A surface that mixes basic side chains with exposed aromatic rings poses a double problem for a binder, which must cover the nonpolar patches while replacing the water it strips from charged and polar groups. This site on 50S ribosomal protein L13 is such a surface, built from strands and loops, and the binder is an antibody Fv. All structures and outcomes here are computed, so experiments could show different effects on binding.

Target sequence: MTIIKTHTGTVITKDGPQVKKLHQTVRMWVVGKNEFYHKGTGRRHFAENTRRRLLLDTIKPIGVKHV

Starting Fv: VH: QVQLQESGPGLVKPSETLSLTCTVSGGSSSGRIPHWGWIRQPPGKGLEWIGSIYSSGYTDYNPSLKSRVTISVDTSKNQFSLKMNSMTAADTAVYYCARIEIVRLGDDDSYETAVFQYWGQGTLVTVSS VL: QSALTQPPSVSGAPGQRVAISCTGSSAGNFENSDFHWYQQLPRTAPKLLIYGNDRRPSGVPDRFSGSQSGTSASLVITGLQPEDEADYFCQSFDISLEADVFGTGTKVTVL

In silico complex, binder last:
């Protein structure tokens, strides 16, 4: 079963900001394998490195055509 | 090496609260940040995860137990604890504490996974009427 | 915990190959999580055997191997030895529930 991405958001990485496609659960934004971020803080769930974060203010629905 | 030791009562009356403490000793030679979990195993049965607490303060609880479980950490004592309210006979089990480590699978921090790396020896908790 | 189903038992003669499946339900979001395997010898605590689907911790013999396909995982033991007689549990993370899930467990018997 293919999981459909519903949003985009910017993730701060060690190599700078990167735009990622997301889907969601009740408490998480999910990018892909082992890459999930808490909706409340944007911090990654399984992370030893706390610098990697999802910027919550950048999250937008996919398919929105407005400017 | 890292050692974990469960302590607490071996016998709990129905409807009472179980309180267990895990004491951590030994050096963490891996360099990894520790996170903590509780797992139980009814006699002769499989493993059931109870909950985890991460160094960030985030907690995850088994949805079937969440309403009656609290996990906490006391870093000054190298201890973490489990409280489980409203105990019943169905909660009779060996209770394990565990150290969770987040392990990097590749060169990029996008590939990390969490494992129950170190386990205590387990303590049997019996709920008896 | 029933979301990861394993066969209750498998058996083999010394030197043989056995495989243990770990099947995730479609309701759980296991495709985006790793699978890990734990060995539990009689009357002992579980011990990490395989992590990240296919990685072996130091000290685990290379006759143990793991793999993942979608929501399912497999543990393979080649060259089965008497000391491999134990219970084996897979484990993964259900992202939708934010819950660690252990498999139902498999008893390996060496004939």

The prefixes H: and L: mark the antibody's heavy and light chains, and residues without a prefix belong to the target. Numbering is sequential along each chain and follows no antibody scheme. At the start, H:Y54, H:I102, H:A114 and L:F93 surround F46, while L:I95 lies against M28 and F36. Salt bridges join H:D108 and H:D109 to R52, H:E112 to R44, L:D34 to K33, and L:E98 to R27. Each mutant is made from the running best and compared with it, and only improvements are carried forward.

H:I33L+H:I102L+L:F93Y leaves predicted binding essentially unchanged. In CDR-H1, H:L33 only grazes E48, and in CDR-H3, H:L102 keeps F46 and E48 but loses A47. L:Y93 in CDR-L3 retains the ring contacts with F36, H45 and F46 and adds a hydrogen bond to H45. Small gains and losses may cancel, and the starting Fv remains the running best.

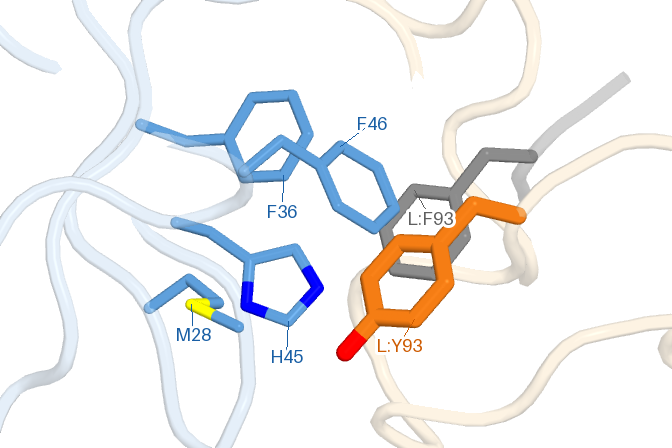
L:F93Y beside M28, F36, H45 and F46, with the old side chain gray, the new one orange and target residues blue, as in all close-ups. Here and below, any dashes link polar atoms that lie close in one sampled model; some don't hold up in repeat predictions, and the text doesn't count them.

H:A114P is a better predicted binder and becomes the running best. This CDR-H3 residue rests against F46 as either alanine or proline. Elsewhere, H:H35 reaches E48, L:E98 gains a hydrogen bond to T25, and H:K66 no longer sits near the similarly charged R27. Proline restricts the backbone, so it may help by shaping the loop and the way the Fv settles on the target.

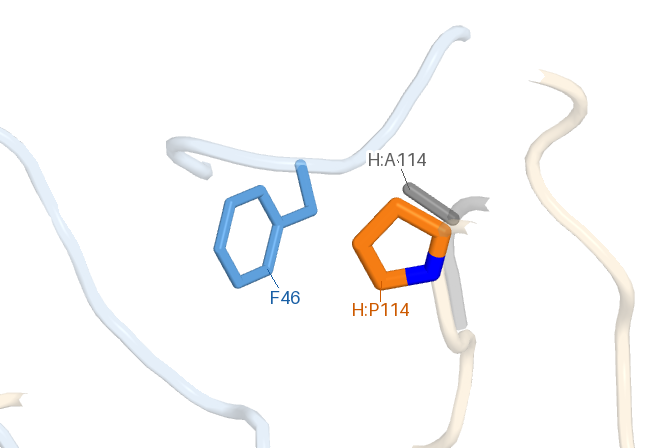
H:A114P next to F46.

H:Y54D is predicted to be advantageous and is carried forward. Aspartate at this CDR-H2 position still touches F46, and H:H35, H:S52 and H:I100 now close around the same ring. Removing the bulky tyrosine may let F46 sit more snugly, and a negative charge plausibly suits the basic surroundings, although it forms no salt bridge.

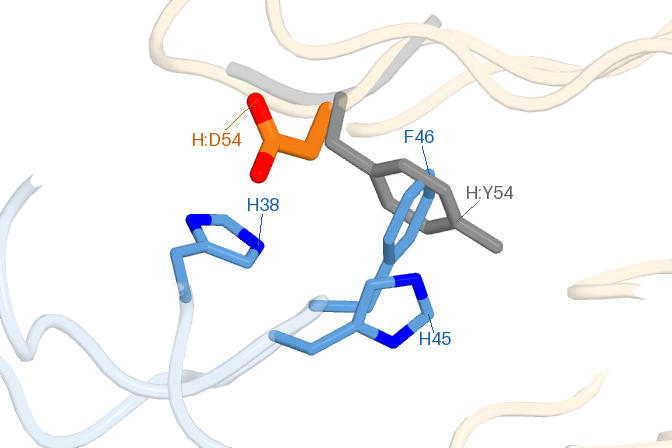
H:Y54D with H38, H45 and F46.

H:S110Y+L:D34S+L:E98K is far less likely to bind, by the model, which cannot place it reliably on the target. In the running best, H:S110 hydrogen-bonds to R44 through its backbone, L:D34 pairs with K33, and L:E98 pairs with R27. Removing both carboxylates and putting a lysine near an arginine is a likely cause, but the individual effects cannot be separated.

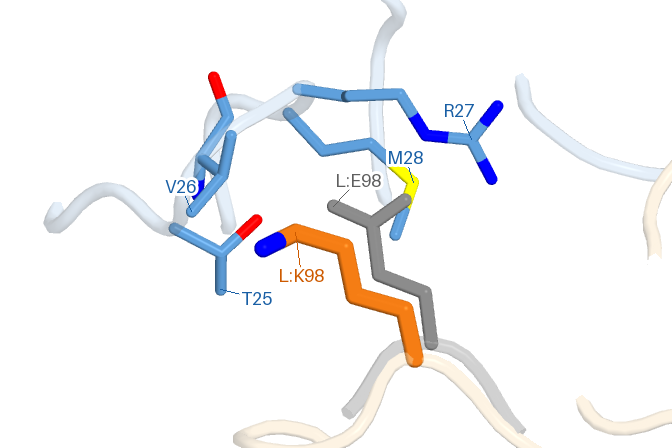
L:E98K laid onto the earlier design's pose, with T25, V26, R27 and M28.

H:E112Y is predicted to be tolerated, without displacing the running best. The CDR-H3 glutamate forms a salt bridge with R44 and a hydrogen bond to the E48 backbone, whereas tyrosine merely brushes N34, R44 and N49. The bond from H:D109 to N49 also disappears. These polar contacts look valuable, yet they appear dispensable in this background.

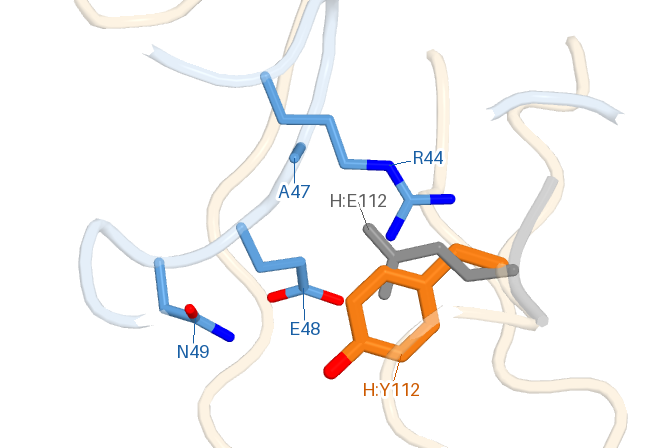
H:E112Y with R44, A47, E48 and N49.

With H:T59I+L:D34V+L:F93L, predicted binding is greatly reduced. H:I59 in CDR-H2 loses the backbone hydrogen bond to R27. L:V34 in CDR-L1 gives up the K33 salt bridge and the hydrogen bond to N34, which it now simply touches. L:L93 keeps F36 and H45 but no longer reaches M28, and H:D60 loses its bond to H45. Nonpolar replacements probably leave polar target groups unsatisfied, although no single mutation can be blamed.

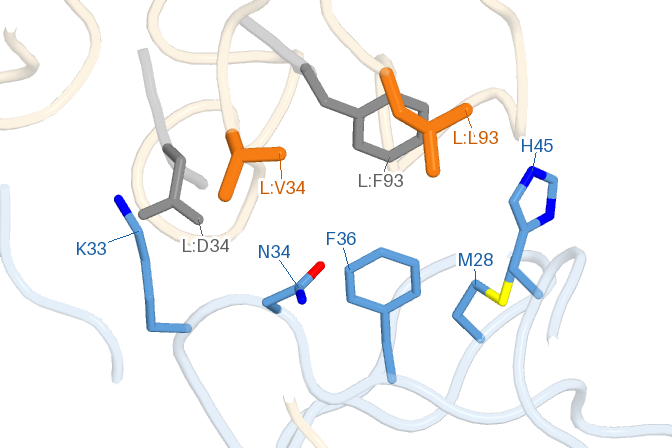
L:F93L and L:D34V with M28, K33, N34, F36 and H45.

H:D109Q+H:E112R+H:P114L, all in CDR-H3, is expected to be a much weaker binder. H:D109 engages K14, R44 and N49 and pairs with R52, while glutamine holds no lasting contact. H:R112 trades the R44 salt bridge for one with E48, and H:L114 still touches F46, but H:S52 and H:D54 leave that ring. The new ion pair apparently cannot make up for the lost acidic contacts and the freer backbone.

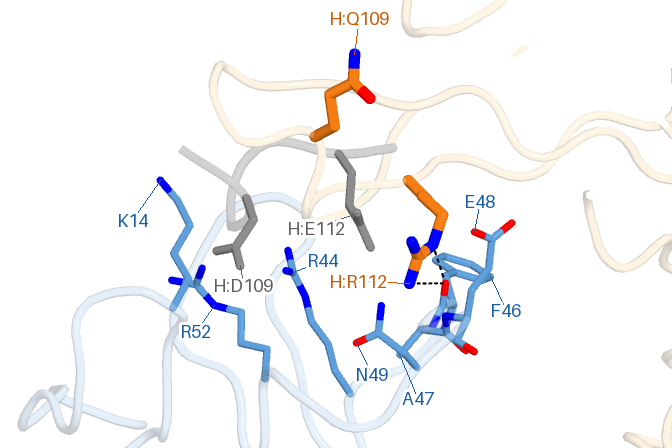
H:E112R and H:D109Q with K14, R44, E48, N49, R52 and neighbouring residues.

H:S56Y+H:Y58F+H:I102T improves predicted binding, and all three mutations enter the running best. In CDR-H2, H:Y56 reaches R43 and T50 where serine has no stable partner, while H:F58 keeps H38 but gives up R27 and H45. H:T102 stays against A47 and E48 and adds a hydrogen bond to the F46 backbone. H:H35 also bonds to that backbone, and H:I33 engages E48. Broader coverage of this loop may explain the gain, which belongs to the set as a whole.

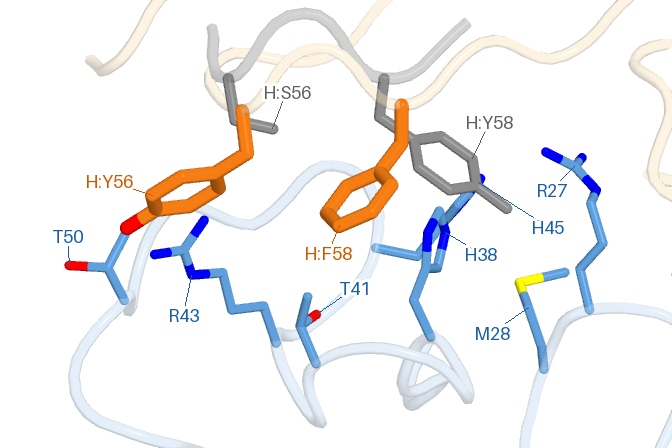
H:Y58F and H:S56Y with R27, M28, H38, T41, R43, H45 and T50.

L:F30G is a poorer predicted binder. Neither residue at this CDR-L1 position touches the target consistently, so direct contacts do not explain the result. Farther away, H:Y56 loses T50 and H:D109 loses its bond to the K14 backbone. Phenylalanine may support a loop shape that flexible glycine cannot maintain.

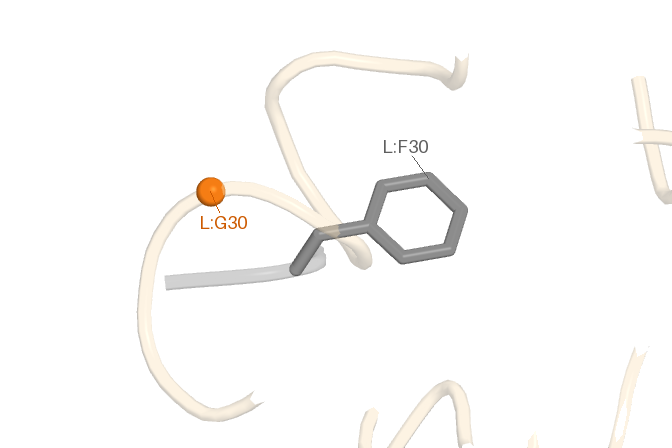
L:F30G, with no target residue near enough to be drawn.

H:T102I+H:E112T+L:N32L is predicted to be severely damaging. H:I102 touches F46 but has no hydroxyl to bond with its backbone. H:T112 loses R44 and the backbone of E48 and N49, and H:H35 loses its bonds to the backbone of F46 and A47. In CDR-L1, L:L32 preserves the main-chain bond with N34 while shifting from F36 to I3, G32 and K33. The combined loss of hydrogen bonds along the F46 loop is a plausible cause.

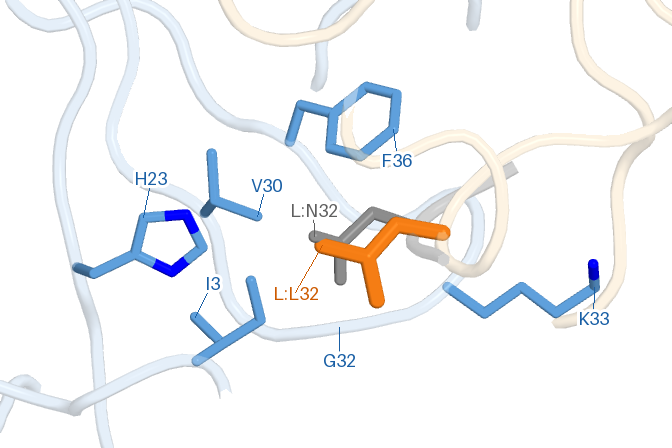
L:N32L with I3, H23, V30, G32, K33 and F36.

For H:H35Y+H:E112R+L:N32D, predicted binding is reduced. H:Y35 in CDR-H1 still meets F46 but lacks histidine's bonds to the target backbone, and H:S52 and H:D54 lose the ring. H:R112 again pairs with E48 in place of R44, while L:D32 keeps asparagine's contacts with N34 and F36. This pattern suggests that the cost lies in the heavy chain, perhaps through crowding around F46.

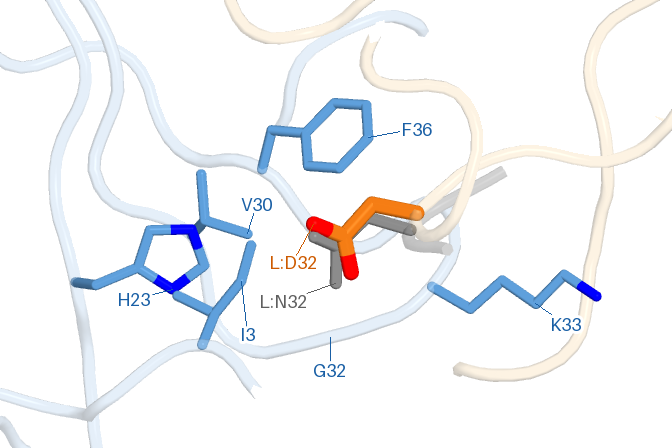
L:N32D with I3, H23, V30, G32, K33 and F36.

L:E98G makes the Fv far less likely to bind, by the model. This CDR-L3 glutamate pairs with R27, lies against M28, and hydrogen-bonds to T25 and the backbone of V26 and R27. Glycine retains only a glancing contact with R27, which now has the positive H:K66 nearby. The bonds from H:H35 to the target backbone also vanish, suggesting that the glutamate helps position the whole Fv.

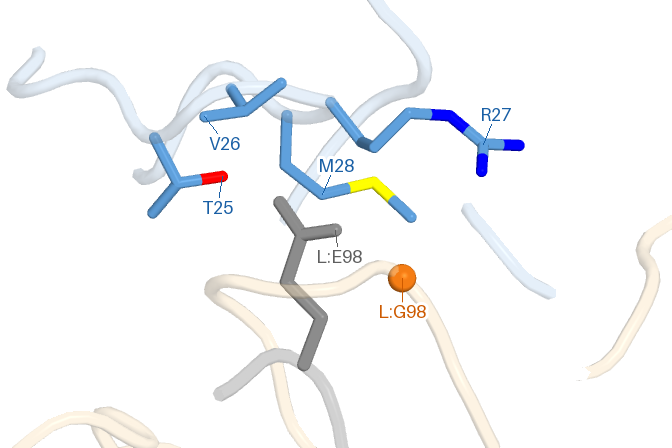
L:E98G with T25, V26, R27 and M28.

H:D54N is expected to be a much weaker binder. Asparagine loses aspartate's contact with F46, as does H:S52, while H:H35 loses its bond to A47 and H:Y56 leaves T50. Because the two side chains are almost the same size, relief of tyrosine's bulk cannot be all that aspartate offers. Its charge or its hydrogen-bond acceptors probably help organize this region.

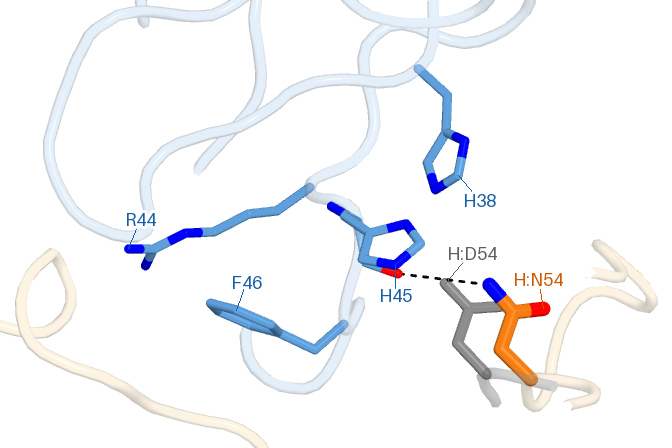
H:D54N with H38, R44, H45 and F46.

After L:N32H, predicted binding is about the same, and the running best stands. Histidine keeps the main-chain bond with N34 and the contact with F36, and also touches I3, H23, V30 and G32. The extra packing brings no evident benefit, consistent with a position that works mainly through its backbone.

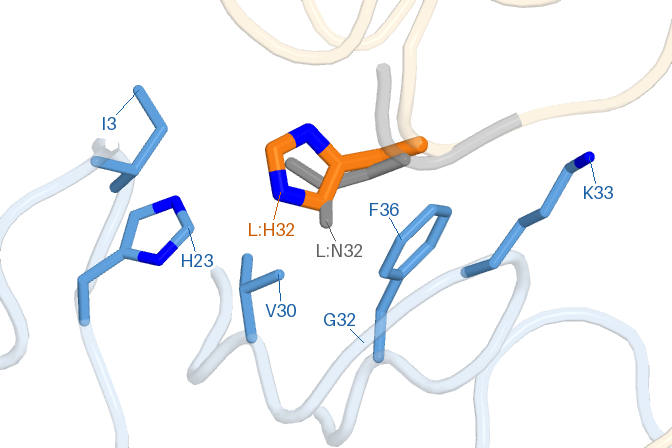
L:N32H with I3, H23, V30, G32, K33 and F36.

H:D54S+H:Y56N+L:E98W is a far poorer predicted binder, and its placement on the target is too uncertain to read new contacts. It removes the aspartate beside F46, the ring against R43 and T50, and the glutamate paired with R27. The result agrees with the single mutants at H:54 and L:98, since neither serine nor tryptophan supplies a carboxylate.

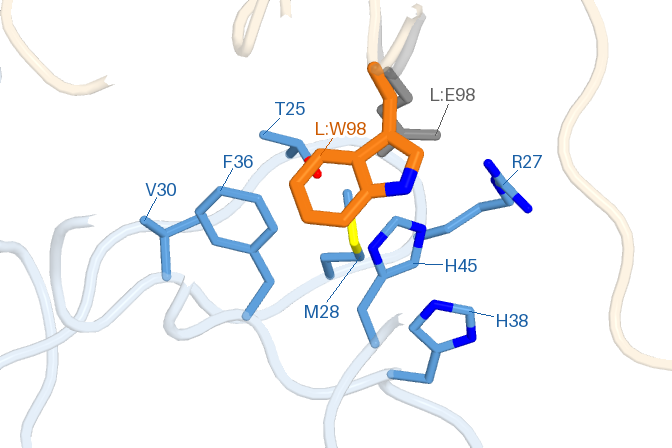
L:E98W laid onto the earlier design's pose, with T25, R27, M28, V30, F36, H38 and H45.

H:T113V is predicted to be tolerated but offers no gain. In CDR-H3, threonine's hydrogen bond to N34 gives way to simple packing by the similarly shaped valine, and the H:E112 backbone also loses its bond to N34. The hydroxyl therefore seems to contribute little.

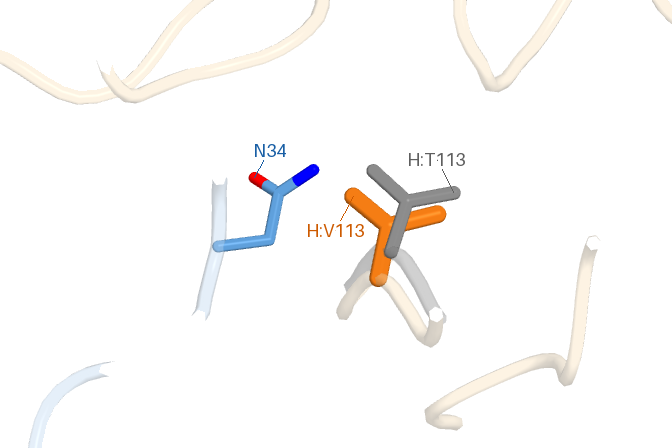
H:T113V next to N34.

L:I95V is about as likely to bind as the running best, by the model, and is not kept. The shorter CDR-L3 side chain holds F36 but loses T25 and V30, while H:R32 and H:I33 lose their packing against E48. A branched nonpolar residue against F36 may be sufficient here.

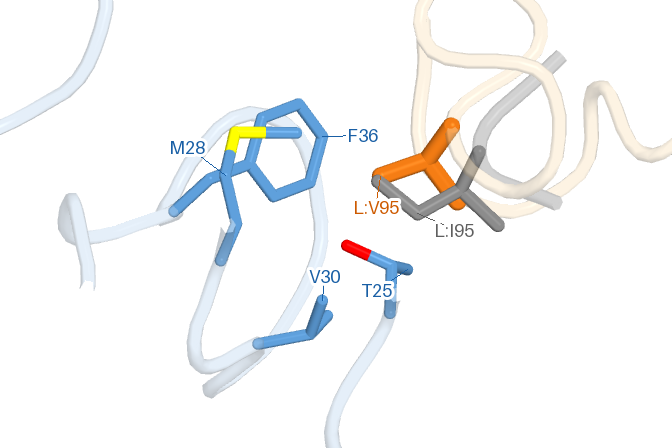
L:I95V with T25, M28, V30 and F36.

H:I33T+H:Y56A+H:T102V is expected to be a weaker binder. H:T33 keeps E48 and adds a bond to the N49 backbone, but H:A56 loses T50 and scarcely reaches R43. H:V102 stays against A47 and E48 without bonding to the F46 backbone, and H:H35 loses its bond there too. The H:Y56 ring, the H:T102 hydroxyl or both probably matter, although this mutant isolates neither.

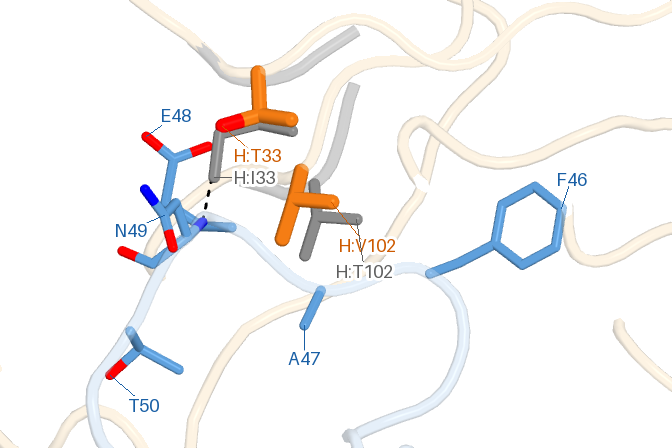
H:I33T and H:T102V with F46, A47, E48, N49 and T50.

The best design overall is H:Y54D+H:S56Y+H:Y58F+H:I102T+H:A114P, with the light chain unchanged. It is a far better predicted binder than the starting Fv, and its interface is modelled with confidence.

Final Fv: VH: QVQLQESGPGLVKPSETLSLTCTVSGGSSSGRIPHWGWIRQPPGKGLEWIGSIDSYGFTDYNPSLKSRVTISVDTSKNQFSLKMNSMTAADTAVYYCARIETVRLGDDDSYETPVFQYWGQGTLVTVSS VL: QSALTQPPSVSGAPGQRVAISCTGSSAGNFENSDFHWYQQLPRTAPKLLIYGNDRRPSGVPDRFSGSQSGTSASLVITGLQPEDEADYFCQSFDISLEADVFGTGTKVTVL

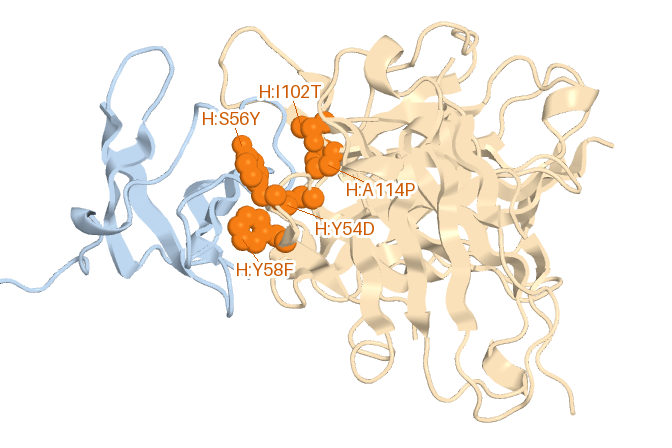
The whole final complex, with the target pale blue, the binder pale orange and the side chains that differ from the start as orange spheres.

Against this target, the predictions favor well-placed carboxylates and a close, partly polar fit around F46. Single mutants give the clearest support to glutamate at L:98, facing R27 and the adjacent backbone, and to aspartate at H:54, beside F46. They also favor proline over alanine at H:114 and phenylalanine over glycine at L:30, probably for loop shape. With less certainty, combined mutants favor histidine at H:35 and threonine at H:102 for bonding to the F46 backbone, tyrosine at H:56 against R43 and T50, and aspartates at H:109 and L:34 opposite R52 and K33. Aromatic rings at H:58 and L:93 cover H38 and F36 in the best design.

The predictions leave room for histidine at L:32, valine at L:95 or H:113 and, in an earlier background, tyrosine at H:112, so gaining or losing a contact does not by itself settle the outcome. They disfavor removing the carboxylate at L:98 or H:54, where at the latter even an amide of matching size is damaging, as well as glycine at L:30 and combinations that strip hydrogen bonds from the target backbone between F46 and N49.